Engineer: The target is the LPD29 domain-containing protein from Burkholderia pseudomallei.

Target sequence: MTTQRMTVAQTASLIRRSVKEAFPDVKFHVRSQSDSGGASVSVEWLDGPNQAQVETIAHRFRAAYFDGSIDDQGSRLATFDGRETRFGADFVHCQRSFSRTFCEKFLARFRGKVEGLRIAGRDDRAWIDADDFDSATSVHRKMCRHSDRLSPQKSPTAERVRAVWDDGYSDSLHVAALRETA

Starting minibinder: MTDEEMKEEMQKAYDDIIKRVKLSPYQKRELKFLLKVYTKSDPNLQSYIEFLDEVKELEELNK

Backbone model:
């Protein structure tokens, strides 16, 4: 049986459906793009789940997964509805934007602890700033882990993807982490 | 820090790691993609921090 190949647009559509199923109350903007550097999908949203939660779903649809091991190309395929499939996105990037309200709620725990702590930017693209760069960085990293108490729902679309396990070079992909051990 | 200065610093960080660290072809392509993503709109302090963290993480992976 030959490997099914999907376009980056088809892949983006599957990613869009999957993240919407997992977080139905979150508005996701999913875009695909191809250029000389590769095919990519960007997933963007405001507030809500943290980046890792969304990546756990979206990264299932990468054409190849790299985990820092020696080059292992083309051996990381998946099945989609039981058919061996190569998805069309070389890269999948997930990025959360923050509202001023989200930042205000998060920063309440740091009031009086960081000099010059403030919220900058637009109402729907806010960021945290402080007098000291290292302090701003530390607070930002903590905010990146904040999930606004959301948990993902089951995504039927994402569950149609099963990892084809590696040939001994590559580790378990985040897609592979969802595969059956048997 | 101005938008232009942030873009310049992110580009410098990219150029530096490409020269100093033996990255795989995929890692180079992915980092170039991320550089484009973080610089294509008006960058802010968070975009700058996030890109530098990606560079640092990638360097640690290849030690």
């Amino acid at each position: 049986m030959t490997t099914q190949r999907m376009t980056v647009a088809q892949t983006a559509s599957l990613i869009r459906r999957s993240v919407k199923e997992a977080f139905p109350d979150v508005k996701f903007h999913v875009r695909s793009q191809s250029d000389s550097g590769g095919a990519s999908v960007s997933v963007e949203w405001l507030d809500g789940p943290n980046q890792a939660q969304v990546e756990t779903i979206a990264h299932r649809f990468r054409a190849a997964y790299f985990d820092g091991s020696i080059d292992d190309q083309g051996s990381r395929l998946a099945t989609f509805d039981g058919r061996e499939t190569r998805f069309g996105a070389d890269f999948v990037h997930c990025q959360r934007s923050f509202s001023r309200t989200f930042c205000e709620k998060f920063l309440a725990r740091f009031r009086g602890k960081v000099e010059g702590l403030r919220i900058a930017g637009r109402d729907d693209r806010a960021w945290i700033d402080a007098d000291d760069f290292d302090s701003a960085t530390s607070v930002h990293r903590k905010m990146c882990r904040h999930s606004d108490r959301l948990s993902p729902q089951k995504s039927p679309t994402a569950e149609r993807v099963r990892a084809v396990w590696d040939d001994g070079y590559s580790d378990s992909l985040h897609v592979a982490a969802l595969r059956e051990t048997a | 820090m101005t938008d232009e200065e942030m873009k310049e610093e992110m580009q410098k960080a990219y150029d530096d790691i490409i020269k100093r660290v033996k990255l795989s072809p995929y890692q180079k392509r992915e980092l170039k993609f991320l550089l484009k993503v973080y610089t294509k709109s008006d960058p802010n302090l968070q975009s700058y921090i996030e890109f530098l963290d990606e560079v640092k993480e990638l360097e640690e992976l290849n030690k």

Analyst: All structures and binding effects discussed here are predicted, not measured.

Engineer: What does E30D+F33L+L34K, in the binder's second helix, do in the first round?

Analyst: Predicted binding stays about the same. The binder has no reliable placement on the target before or after, so there are no contacts to interpret. The starting design stays.

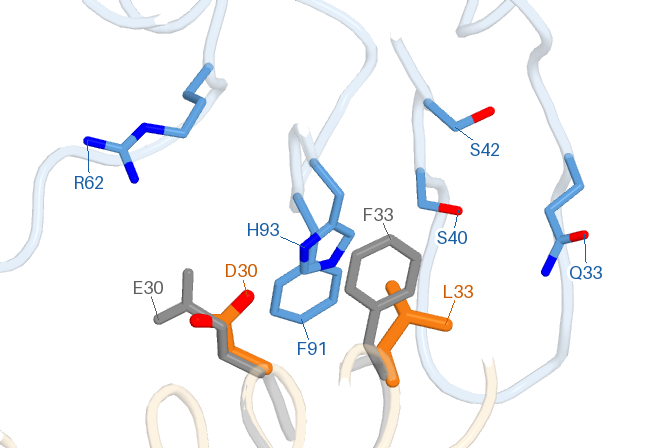
Binder changes F33L+E30D near target S40, F91 and H93, with old side chains gray, new ones orange and target residues blue. Here and below, any dashes link polar atoms that lie close in one sampled model; only those that persist from model to model count as bonds in the text.

Engineer: And E30R alone?

Analyst: The modelled interface improves, and the change is kept. The binder now takes up a defined position, with R30 against target F91. Arginine may suit that aromatic ring better than a negatively charged side chain does.

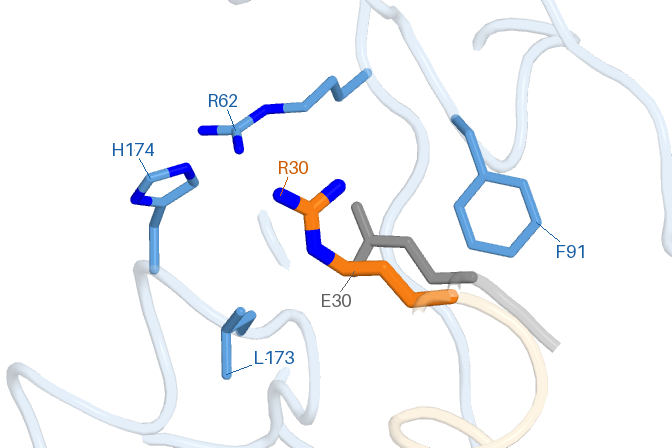
Binder change E30R with target R62, F91, L173 and H174.

Engineer: What about Y26E+N44D, in the second and third helices?

Analyst: That pair is predicted to diminish binding sharply and is dropped. Binder Y26 rests on target F91 and binder N44 on target W127; with acids at both positions, the binder no longer docks convincingly. Neither change can be blamed alone.

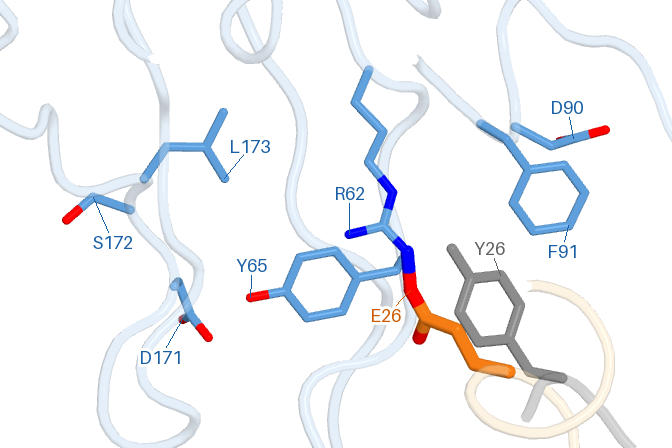
Binder change Y26E with target Y65, D90 and F91.

Engineer: How does F33W+L45F fare in those same helices?

Analyst: It outperforms the best design so far in silico and carries forward. Binder W33 meets target S40, F91 and H93, just as phenylalanine does. Binder F45 retains leucine's contacts with target W127 and F133 and adds A136, T137 and H140, suggesting that a ring fills this patch better. The binder also shifts, bringing its Q27 against target F66 and its R29 into a hydrogen bond with the target's G37 backbone, so the credit is hard to assign.

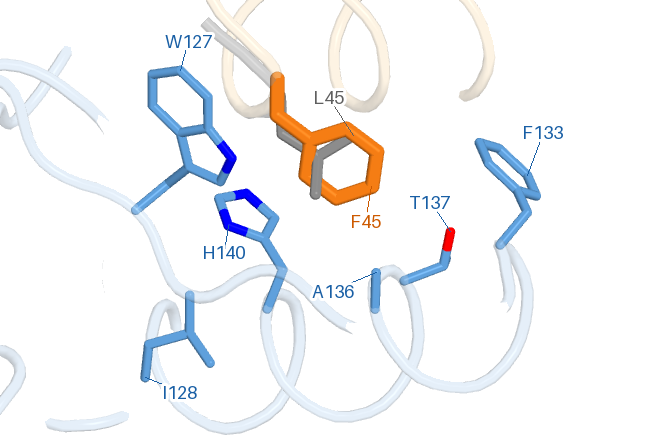
Binder change L45F with target W127, F133, A136, T137 and H140.

Engineer: What happens with L61Y, near the end of the third helix?

Analyst: The modelled interface holds about level, so the change is not kept. Neither side chain steadily touches the target here, and binder F45 loses contact with target T137 and H140.

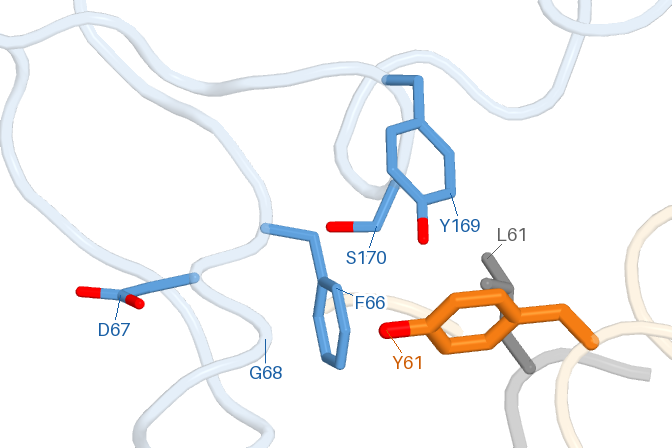
Binder change L61Y with target F66, D67 and Y169.

Engineer: And R30W+E54K, in the second and third helices?

Analyst: Together they are predicted to boost binding, and both stay. Binder W30 spans target F66 and F91, where arginine reaches only F91, plausibly because its broad ring suits an aromatic surface. Binder position 54 goes from no stable contact to grazing target Q51 and D171. Binder Y26 gains a hydrogen bond to the target's D90 backbone, while binder S47 loses its bond to target Q95. Each change's share is unknown.

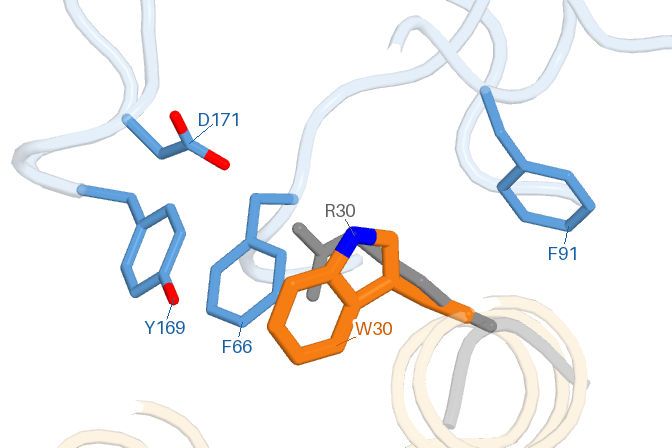
Binder change R30W with target F66, F91 and Y169.

Engineer: What does R29E do in the second helix?

Analyst: The modelled interface deteriorates, so arginine stays. Binder R29 forms a salt bridge with target D90, hydrogen-bonds to the G37 backbone and leans on F91. Glutamate merely brushes F91, and D90 probably repels it. Binder D42 also loses its backbone hydrogen bond to target R125.

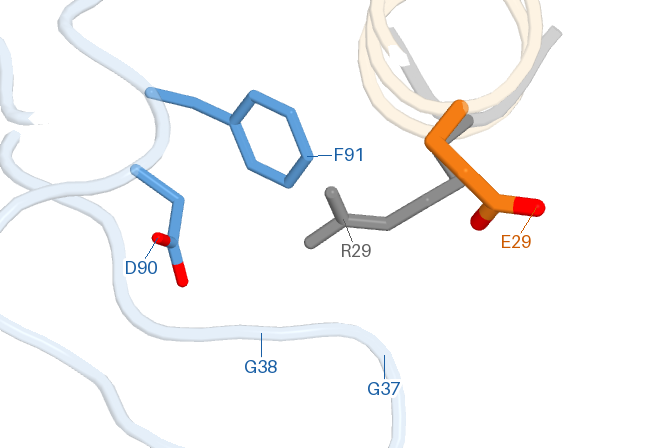
Binder change R29E with target G37, D90 and F91.

Engineer: Suppose L61Y returns in the third-helix pair N44L+L61Y?

Analyst: This version outperforms in silico and becomes the best design so far. The contacts don't explain it well: binder N44 touches target W127 and binder L61 touches target F66, yet neither replacement holds a stable contact. Binder S47 does regain its hydrogen bond to target Q95.

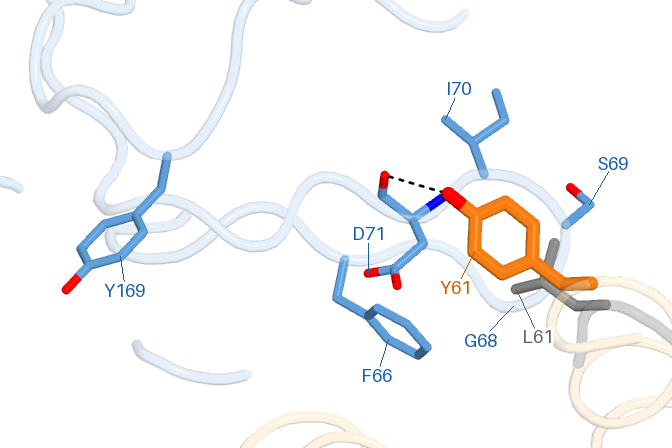
Binder change L61Y with target F66, G68 and Y169.

Engineer: How about M6F+W33F+V37K, across the first two helices?

Analyst: The modelled interface improves, and all three carry forward. Binder F6 reaches target F133, which methionine does not. Binder K37 keeps valine's contact with target H93, and its long, amine-tipped chain adds a hydrogen bond to target S42. Binder F33 still covers target S40, F91 and H93, though without tryptophan's hydrogen bond to S40. Target Q95 switches partners from binder S47 to S41. No single change is isolated as the cause.

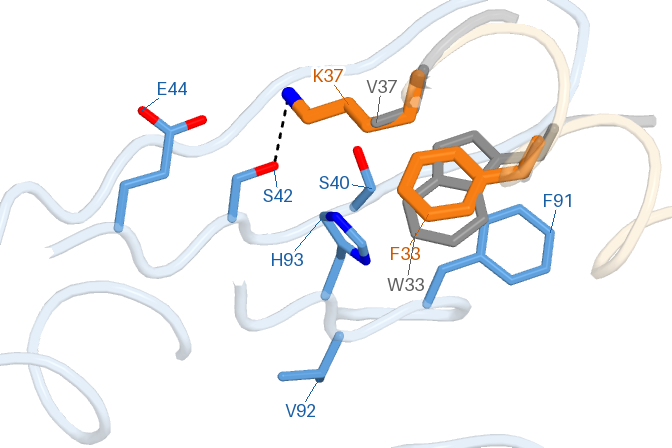
Binder changes W33F+V37K with target S40, S42, F91 and H93.

Engineer: What comes of Q46R+E57M+Y61R in the third helix?

Analyst: It underperforms in silico and is discarded. In the best design so far, binder Y61 now nestles against target F66, G168 and Y169 and hydrogen-bonds to the D167 backbone. Arginine retains only F66, adding a salt bridge to target D67. Binder R46 keeps glutamine's contacts with target H140 and the R96 backbone but trades F98 for Q95. Binder M57 reaches target F66, where glutamate only skims L173 and H174. The lost packing may outweigh these gains.

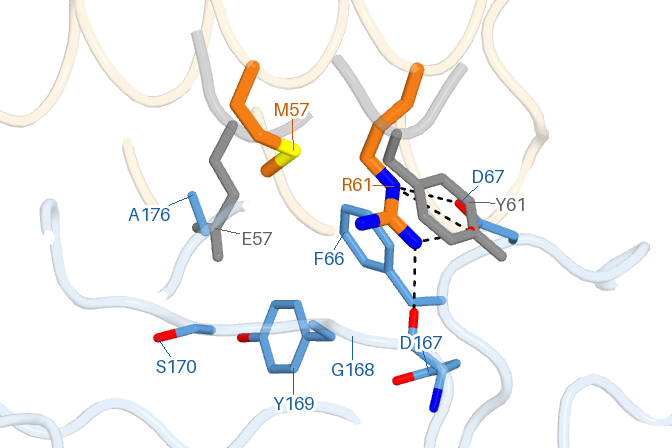
Binder changes Y61R+E57M with target F66, D67, D167 and Y169.

Engineer: And Q27R+P43T, in the second helix and the following loop?

Analyst: These are predicted to diminish binding, so neither stays. Binder position 27 only grazes the target either way. Binder P43 sits against target R125 and W127, and threonine loses W127. Proline's fit or rigidity may matter, since new polar contacts elsewhere, including a salt bridge from binder D42 to target R125, do not compensate.

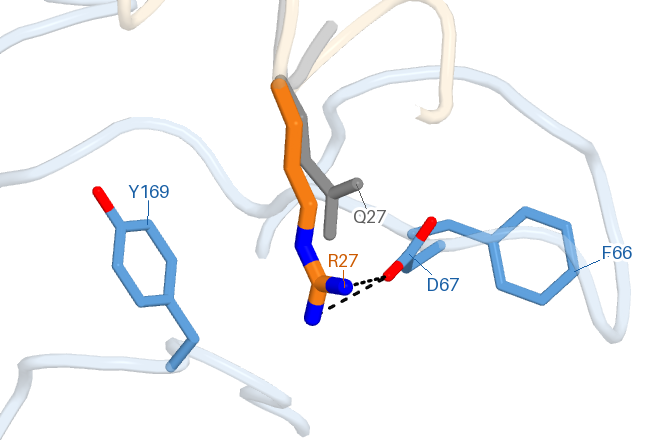
Binder change Q27R with target F66, D67 and Y169.

Engineer: What does Q46E do by itself?

Analyst: The modelled interface deteriorates severely, and glutamine stays. Binder Q46 donates a hydrogen bond to the target's R96 backbone, which glutamate cannot do. E46 still lies against target F98 and H140 and adds W127, so a likely cost is a negative charge enclosed among rings and facing a backbone carbonyl. Binder S41 also loses its bond to target Q95.

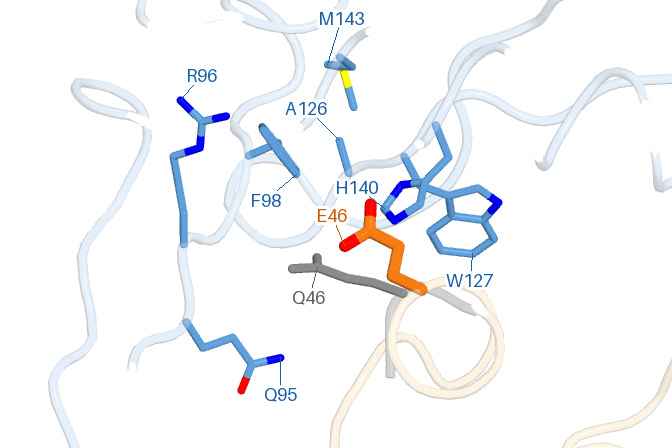
Binder change Q46E with target R96, F98, W127 and H140.

Engineer: How does the round with Y26K+D53E go?

Analyst: It underperforms the best design so far in silico and is set aside. Binder Y26 fits against target A64, Y65, F66 and F91 and bonds to the D90 backbone, whereas lysine just brushes target D72. In the third helix, binder E53 keeps aspartate's salt bridge to target R141 but loses the close packing. The missing ring seems the likelier cause, though it is not isolated.

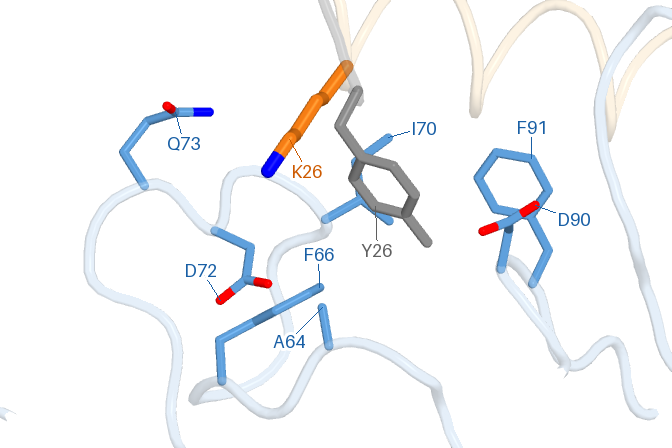
Binder change Y26K with target A64, F66, D72, D90 and F91.

Engineer: What about F33I+Y61F?

Analyst: The pair is predicted to diminish binding and is not adopted. Binder I33 keeps target F91 but loses S40 and H93, although binder L34 picks up H93. Binder F61 holds none of tyrosine's contacts, perhaps because the hydroxyl anchors the ring at target D167. Either loss could be responsible.

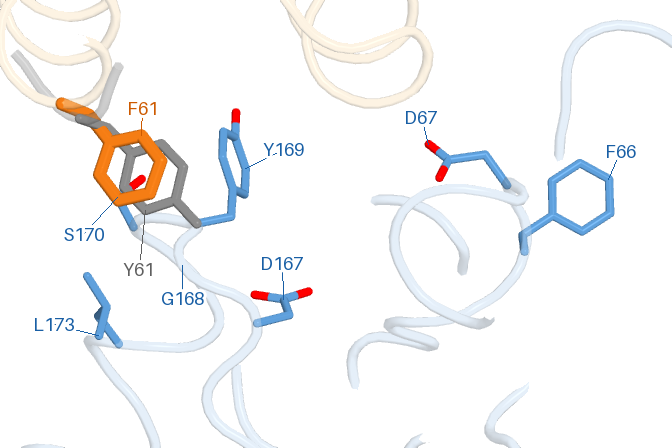
Binder change Y61F with target F66, D167, G168 and Y169.

Engineer: And F6M+E57T+Y61V?

Analyst: The modelled interface deteriorates, so none is kept. Binder M6 lets go of target F133, and the short V61 loses tyrosine's whole site, while position 57 remains marginal. Hydrogen bonds also rearrange, with binder K37 losing target S42. Removing both rings plausibly contributes.

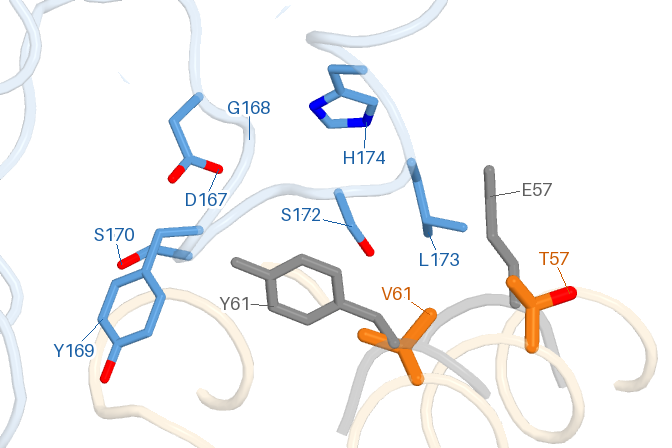
Binder changes E57T+Y61V with target D167, Y169, L173 and H174.

Engineer: What does Q46S+I49V do in the third helix?

Analyst: It roughly ties in silico, leaving the best design so far in place. Binder S46 loses the bond to target R96 and only skims W127 and H140. Binder V49 keeps isoleucine's contacts with target T137, H140 and R141, and binder F45 regains T137. This suggests that Q46E suffers more from its charge than from the missing bond, unless I49V compensates here.

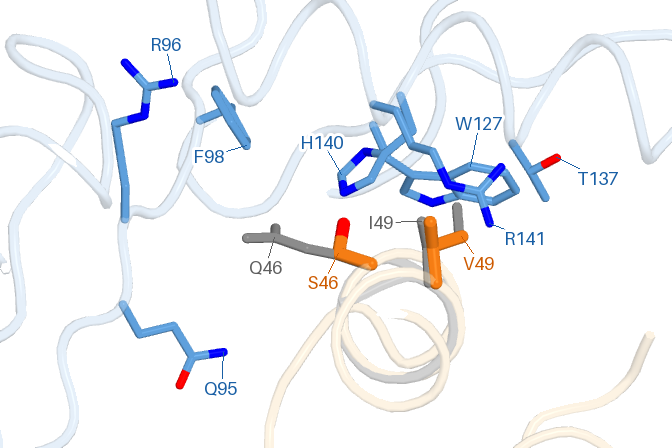
Binder changes I49V+Q46S with target R96, T137, H140 and R141.

Engineer: Which design is best overall?

Analyst: The one from round nine, which far outperforms the start in silico and has a confidently predicted interface. It carries M6F+E30W+V37K+N44L+L45F+E54K+L61Y.

Final sequence: MTDEEFKEEMQKAYDDIIKRVKLSPYQKRWLKFLLKKYTKSDPLFQSYIEFLDKVKELEEYNK

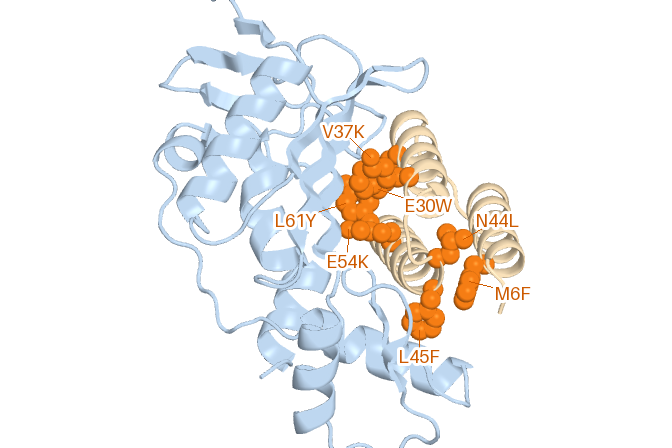
The final complex, with the target pale blue, the binder pale orange and side chains that differ from the start as orange spheres.

Engineer: So what does this target want from a binder?

Analyst: The predictions favor aromatic side chains on two patches, though much of the evidence comes from combined changes. Binder Y26, W30, F33 and Y61 cover the surface around target F66 and F91, with both tyrosines also bonding to the target backbone. Binder F6 and F45, supported by P43, Y48 and an aliphatic residue at 49, cover the region around target W127, F133 and H140.

Around these patches, the models favor matched polar partners: binder R29 with target D90, binder K37 with target S42, and a neutral residue such as glutamine at binder position 46, beside the target's R96 backbone. Binder K36, D42, D53 and K54 form modelled salt bridges with target D35, R122, R141 and E55, respectively.

The clearest things to avoid, according to the predictions, are acidic residues at binder positions 29 and 46. Combinations that remove the rings at 6, 26, 33 or 61, or the proline at 43, from an already docked design also underperform in silico.